Side-chain replacements in a nanobody against a peptidoglycan binding-like domain

The target was a peptidoglycan binding-like domain-containing protein from the cyanobacterial order Nostocales, and the sequence used may represent just one of its domains. Its binding site was largely helical, combining nonpolar residues such as Leu36, Val82, Leu83 and Phe90 with the charged Glu38, Lys62 and Asp89.

Target sequence: MVASAEITMLTLREGDTDNEGIYYGVTLVQELLVALNELPASALSGNFDETTRQAVMRFQEKVGLNADGIVGPRTWRVLGDVLVSGIDDFLQL

Starting nanobody: QVQLQESGGGLVQAGGSLRLSCAVSGITFSYYSMYWYRQAPGKQRELVAIIIYLDIAKYADSAKGRFTISRDNTKNTVYLQMDNLKPEDTAVYYCNAKLLKEEYWGQGTQVTVSS

Predicted starting complex, target first:
Amino acid sequence: MVASAEITMLTLREGDTDNEGIYYGVTLVQELLVALNELPASALSGNFDETTRQAVMRFQEKVGLNADGIVGPRTWRVLGDVLVSGIDDFLQL
Amino acid sequence: QVQLQESGGGLVQAGGSLRLSCAVSGITFSYYSMYWYRQAPGKQRELVAIIIYLDIAKYADSAKGRFTISRDNTKNTVYLQMDNLKPEDTAVYYCNAKLLKEEYWGQGTQVTVSS
């Protein structure tokens, strides 16, 4: 585990794209949403489009966040928490 | 209301097979890690199998090679396929769902393996 709580993840929103730089943040969000069954794999694009925004909003609503479709620090943290849930039990089995 | 309902238990001869199902409602099923536990008379409840996101599964030593956990997110159902059953597999089998601090249990289904 890295010290992710104090690492500034870029805030991502509709219109952002990984192709304009060396950062892979949009693709990462999309892959996490696919893992959560909120986004189909066919929507992995590296472009934060309306489909991606709607998937973020659905995730936010389901986990009790403000469903603004923007992946800020709180949304990044909850994405991480949901995905690592059960891993402690898994590793100890 | 969150509900986990196990089914598929019963009486089976040693060497036989059973498929347990656990139908889940009231939660966003795909977010949860799913567990099968069992409890034999006079023994502590033990974890048998876990399936986490991306359907990655792991098994207790006693279940490896004989049991398979799987799930279907479209049916909100987790399964335990149990093959080559042995009398020591006799127990009440419980389905369990966890997400962060949330934890839900089914009522259990009896599996009895006769020699």

Residues are numbered sequentially along each chain, not by an antibody scheme, and every replacement was in the nanobody. All structures and binding effects here were computed, and only experiments could confirm them. Each variant was made from the running best, initially the starting nanobody, and compared with it.

The first variant, Ile52Thr, altered a CDR2 residue that rested against target Phe90. Predicted affinity was much lower, and the starting design was kept. No reliable binding mode emerged. Threonine is smaller and more polar than isoleucine, so it probably made a poor partner for the aromatic ring.

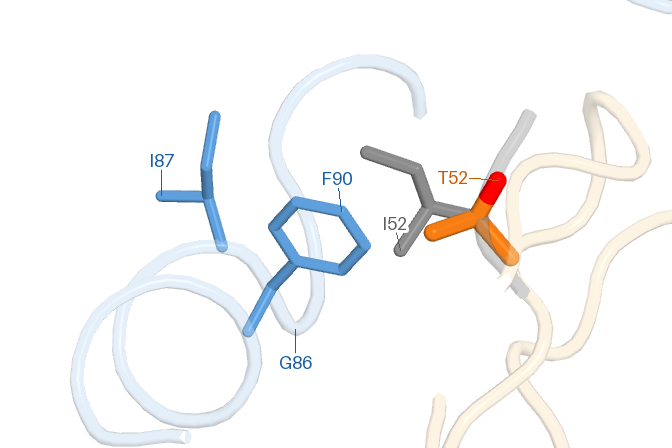
Ile52Thr near target Gly86, Ile87 and Phe90, with the old side chain gray, the new one orange and target residues blue. Each close-up shows one of several predicted models, with close polar atoms joined by dashes; the text goes by what most predictions agree on, which may be fewer bonds.

Tyr53Pro/Ile56Leu changed two CDR2 residues, the tyrosine lying against target Leu83 and Ile87 and the isoleucine against Phe90. The pair was predicted to be helpful and became the running best. Leu56 kept the Phe90 contact, while Pro53 only grazed target Ala35, Leu36 and Leu83. These contacts did not explain the gain. Proline may have stiffened the loop, but neither replacement was tested alone.

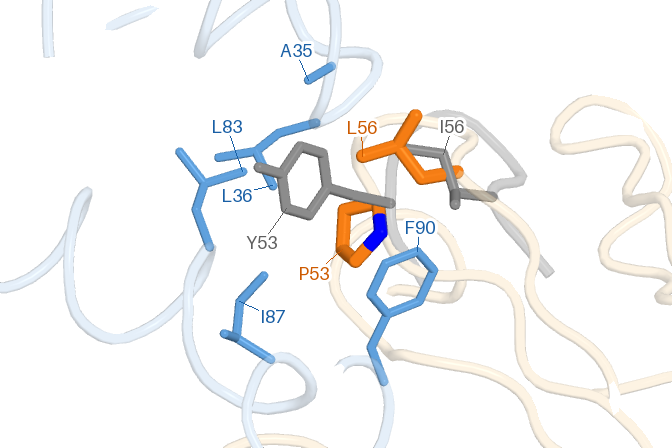
Tyr53Pro/Ile56Leu with target Ala35, Leu36, Leu83, Ile87 and Phe90.

Tyr31Val replaced a CDR1 tyrosine that nestled among target Leu36, Glu38, Phe59, Lys62, Val63 and Val82 and hydrogen-bonded to Glu38. It was predicted to be very harmful and was discarded. The complex could not be modelled with confidence, presumably because valine could neither fill this pocket nor supply the hydrogen bond.

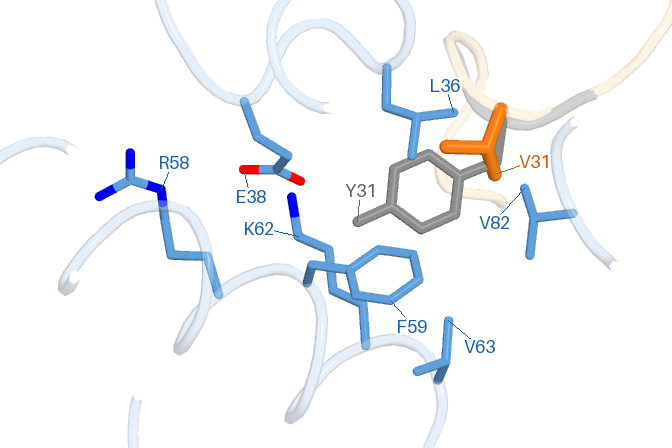
Tyr31Val, overlaid on the earlier design's pose, with target Leu36, Glu38, Phe59, Lys62, Val63 and Val82.

Leu56Asp put a charge where leucine met target Phe90. Predicted affinity was lower, so leucine stayed. Aspartate still touched the ring, but nanobody Lys58 lost its hydrogen bond to the backbone of target Leu91. A carboxylate is costly to strip of water, which probably disfavored it against this nonpolar surface.

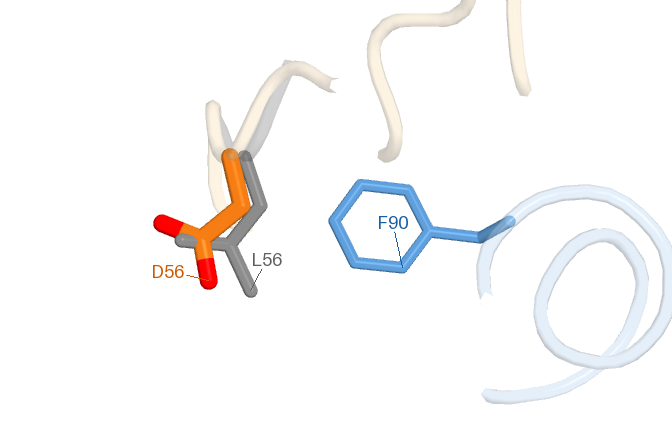
Leu56Asp beside target Phe90.

Thr28Ser removed a methyl group from a CDR1 residue leaning on target Lys62. It was predicted to be harmless but no improvement, and was not carried forward. Serine barely reached the lysine, suggesting that this contact contributed little.

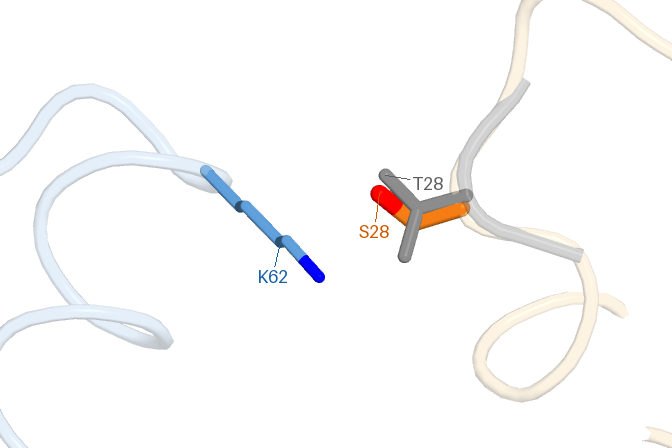
Thr28Ser beside target Lys62.

In Tyr35Val/Leu54Gly, the original tyrosine hydrogen-bonded to and lay against target Asp89, while the leucine touched Ala35. The combination was predicted to be harmful and was dropped. Val35 made no lasting target contact, and Gly54 formed a backbone hydrogen bond with Ala35. Nanobody Tyr37 took over hydrogen bonding to Asp89, but Ile50 lost that residue and Lys58 lost its Leu91 bond. The rearranged contacts apparently did not compensate for the two shortened side chains.

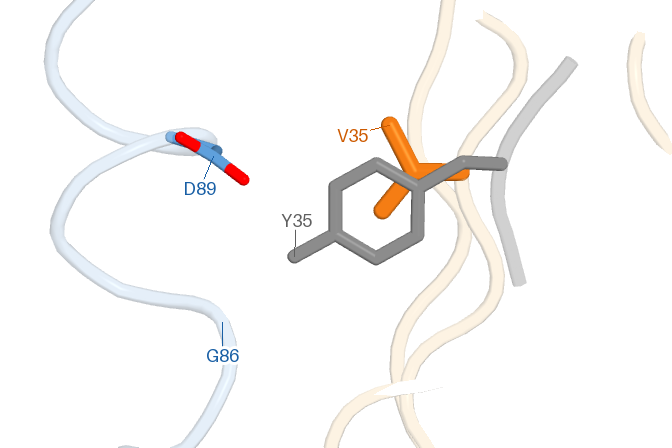
Tyr35Val with target Gly86 and Asp89.

Thr28Ser/Tyr59Arg/Leu99Phe/Leu100Ile reached all three loops. Thr28 had contacted target Lys62, Tyr59 had brushed Leu93, and Leu99 had touched Val82. Leu100 had rested on target Asp81, with a backbone hydrogen bond to Ser85. Predicted affinity was far lower, and the running best stood. Phe99 still met Val82, but Ile100 only skimmed Ser85, and the nanobody lost Tyr31's packing on Glu38 and Lys58's bond to Leu91. Since Thr28Ser alone had been tolerated, the cause probably lay among the other replacements.

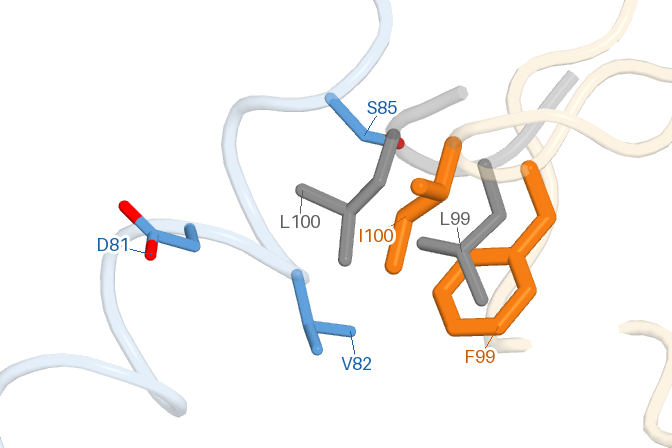
Leu100Ile and Leu99Phe with target Asp81, Val82 and Ser85.

Ser30His/Tyr31Ser/Pro53Phe/Tyr59Leu changed the serine hydrogen-bonded to the backbone of target Leu36, the pocket tyrosine, and two residues with glancing contacts, Pro53 near Leu83 and Tyr59 near Leu93. The set was predicted to be strongly harmful and was rejected. It gave no dependable pose. Emptying the Tyr31 pocket could have been enough, although the other replacements may have contributed.

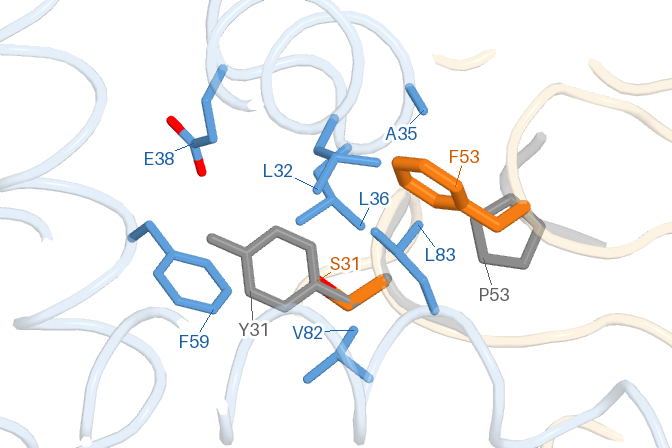
Tyr31Ser and Pro53Phe, overlaid on the earlier design's pose, with target Ala35, Leu36, Glu38, Phe59, Val82 and Leu83.

Thr28Leu/Tyr31Phe/Ala57Val/Leu99Arg removed the pocket tyrosine's hydroxyl and altered residues touching target Lys62, Phe90 (faintly) and Val82, respectively. Predicted affinity was again much lower, and nothing was retained. The binding mode was uncertain. Phenylalanine could not hydrogen-bond to Glu38, and arginine brought charge to a nonpolar contact, so this variant could not show whether the hydroxyl itself was essential.

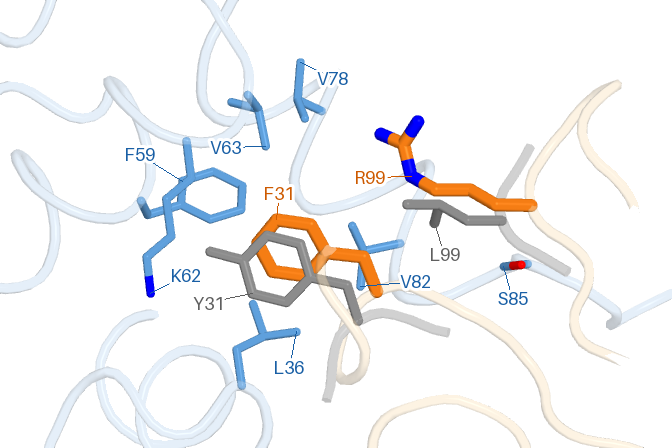
Tyr31Phe and Leu99Arg with target Leu36, Phe59, Lys62, Val63, Val82 and Ser85.

Tyr31Glu/Ser33Thr/Tyr35Glu/Leu100Phe replaced the tyrosines bonded to target Glu38 and Asp89, a serine now just grazing Gly86, and the leucine on Asp81. The variant was predicted to be very harmful and was set aside. No credible complex was obtained, plausibly because both new glutamates would have faced acidic target residues.

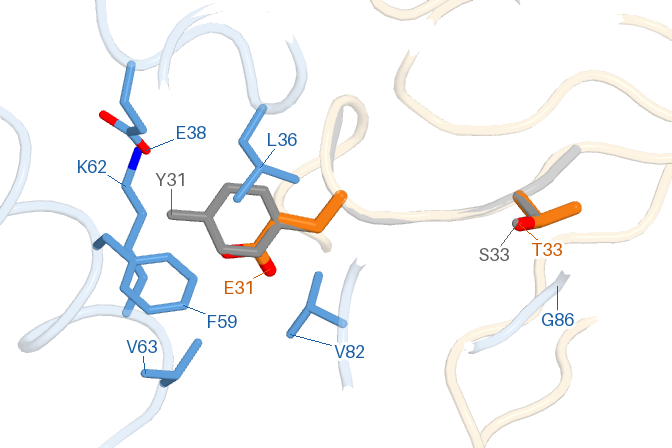
Tyr31Glu and Ser33Thr, overlaid on the earlier design's pose, with target Leu36, Glu38, Phe59, Lys62 and Gly86.

Ser33Lys/Leu99His exchanged the small residue near target Gly86 and the leucine on Val82. With predicted affinity far lower, the running best was unchanged. The nanobody found no convincing placement. Lysine may have been too long for the space, or histidine too polar for the valine.

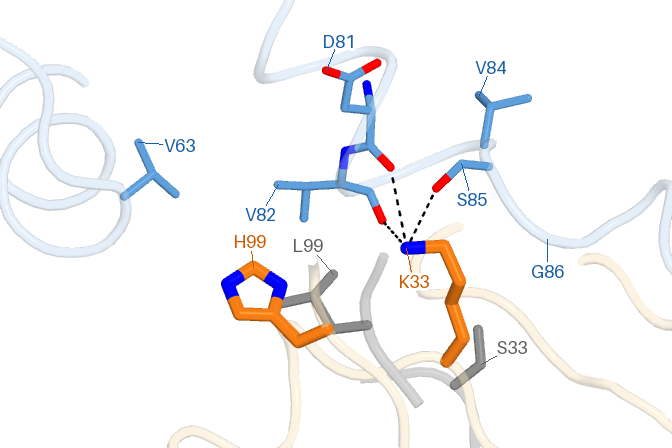
Ser33Lys/Leu99His with target Asp81, Val82, Ser85 and Gly86.

Tyr31Val/Tyr35Lys changed both the tyrosine in the pocket and the one bonded to target Asp89. This pair was predicted to be severely harmful and was not kept. Its pose was unreliable, as with Tyr31Val alone. Lysine can pair with aspartate, but any such attraction evidently failed to offset the loss of the pocket tyrosine.

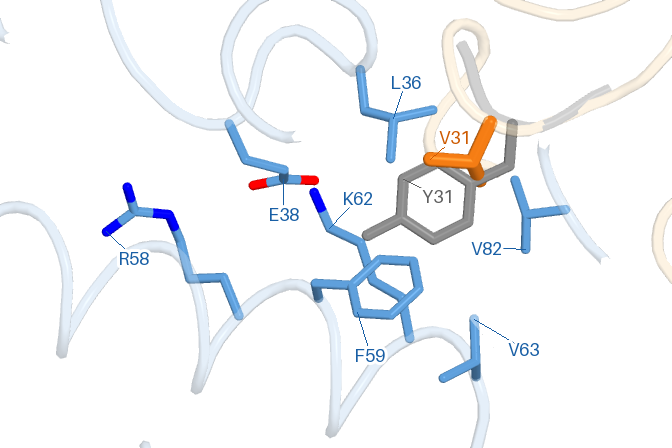
Tyr31Val with target Leu36, Glu38, Phe59, Lys62, Val63 and Val82.

Ile50Val trimmed one carbon from a CDR2 side chain spanning target Asp89 and Phe90. Predicted affinity was lower, and isoleucine remained. Valine held on to Phe90 but no longer reached Asp89, suggesting that the extra length mattered.

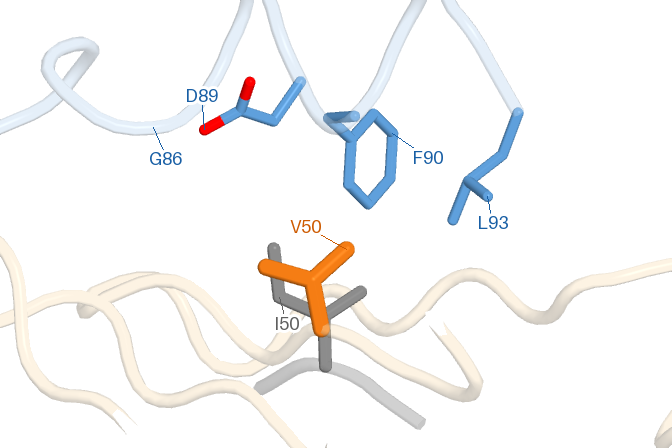
Ile50Val with target Gly86, Asp89, Phe90 and Leu93.

Ser33Pro changed only the CDR1 serine that lightly touched target Gly86. It was predicted to be helpful and joined Pro53 and Leu56 in the new running best. Proline sat against both Ser85 and Gly86. Glycine leaves the backbone exposed, and the compact ring probably fitted this shallow surface while also restraining the loop.

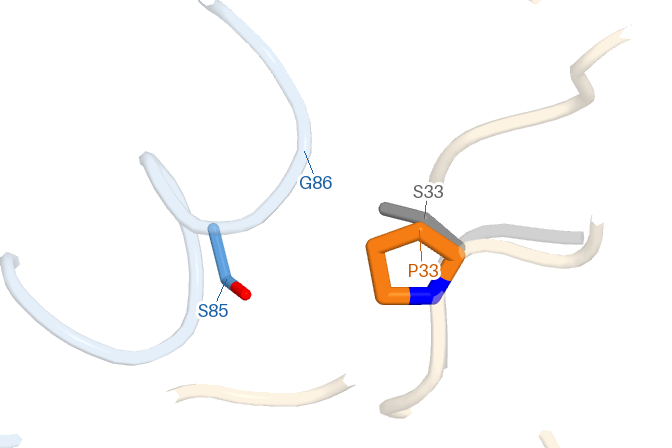
Ser33Pro with target Ser85 and Gly86.

Leu54Tyr/Tyr59Arg altered the leucine on target Ala35 and the tyrosine at the edge of Leu93. Predicted affinity was much lower, and both replacements were discarded. Tyr54 added a contact with target Leu83, and nanobody Ile52 gained Gly86, but Lys58 lost its hydrogen bonds to the backbone of both Phe90 and Leu91. Tyr59Arg had accompanied a lost Lys58 bond before and may have disturbed its neighbor, though it was never tested alone.

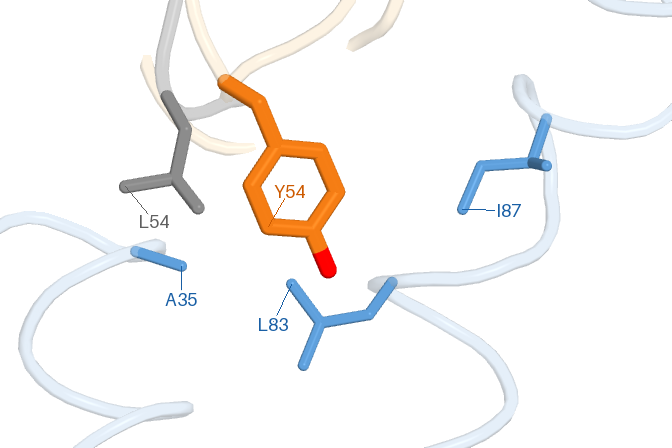
Leu54Tyr with target Ala35, Leu83 and Ile87.

Asp55Gly/Lys58Arg/Tyr59Ala/Leu99Phe replaced an aspartate with no stable target contact, the lysine bonded to the backbone of target Phe90 and Leu91, the tyrosine grazing Leu93, and the leucine on Val82. Together they were predicted to be helpful, giving a new running best. Arg58 preserved both hydrogen bonds and lay against Phe90 and Leu93, while Phe99 covered Ser85 as well as Val82. Nanobody Ser30, Ile52 and Pro53 gained packing on target Leu36, Gly86 and Val82, respectively. These gains may have outweighed the loss of the Ile52–Phe90 and Leu54–Ala35 contacts and of nanobody Lys98's salt bridge to Asp89. No single replacement could be credited, and Leu99Phe had also appeared in an unfavorable combination.

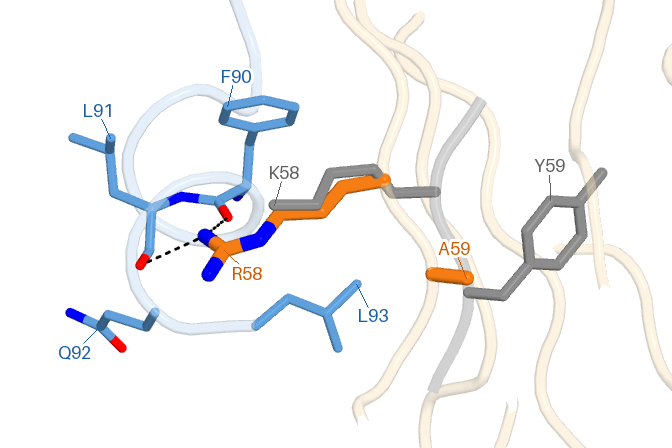
Lys58Arg and Tyr59Ala with target Phe90, Leu91, Gln92 and Leu93.

This variant, carrying Ser33Pro/Tyr53Pro/Asp55Gly/Ile56Leu/Lys58Arg/Tyr59Ala/Leu99Phe relative to the start, was the best overall. Its predicted affinity was far higher than that of the starting nanobody, and its interface was modelled with confidence.

Final nanobody: QVQLQESGGGLVQAGGSLRLSCAVSGITFSYYPMYWYRQAPGKQRELVAIIIPLGLARAADSAKGRFTISRDNTKNTVYLQMDNLKPEDTAVYYCNAKFLKEEYWGQGTQVTVSS

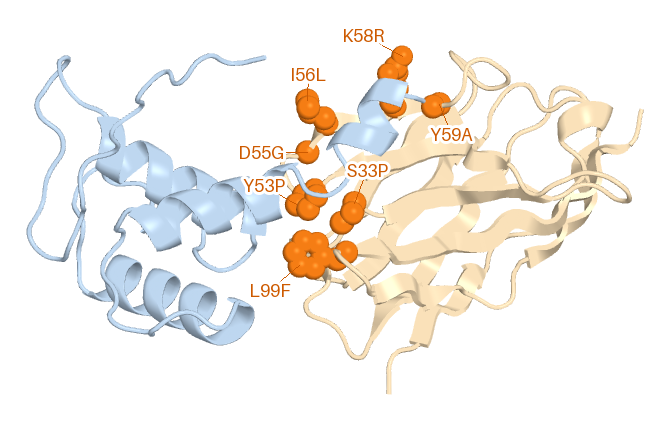
The final complex, with the target pale blue, the nanobody pale orange and side chains that differ from the start as orange spheres.

Taken together, the predictions favored a nanobody with tyrosine at position 31, filling the target pocket around Leu36, Phe59 and Val63 and bonding to Glu38. They favored a compact proline at 33 against target Ser85 and Gly86, and retention of Tyr35 as a hydrogen-bond partner for Asp89. Around target Gly86 and Phe90 they preferred full-sized aliphatic side chains, namely Ile50, Ile52 and Leu56, with a long hydrogen-bond donor at 58 reaching the backbone of Phe90 and Leu91. Pro53 and a hydrophobic residue at 99 suited the Val82 region, although that evidence came only from combinations. The clearest things to avoid were shrinking residue 31 or 50 and making residue 52 or 56 polar or charged. Less certainly, the predictions also disfavored lysine at 33, arginine at 59 and acidic side chains facing target Glu38 or Asp89.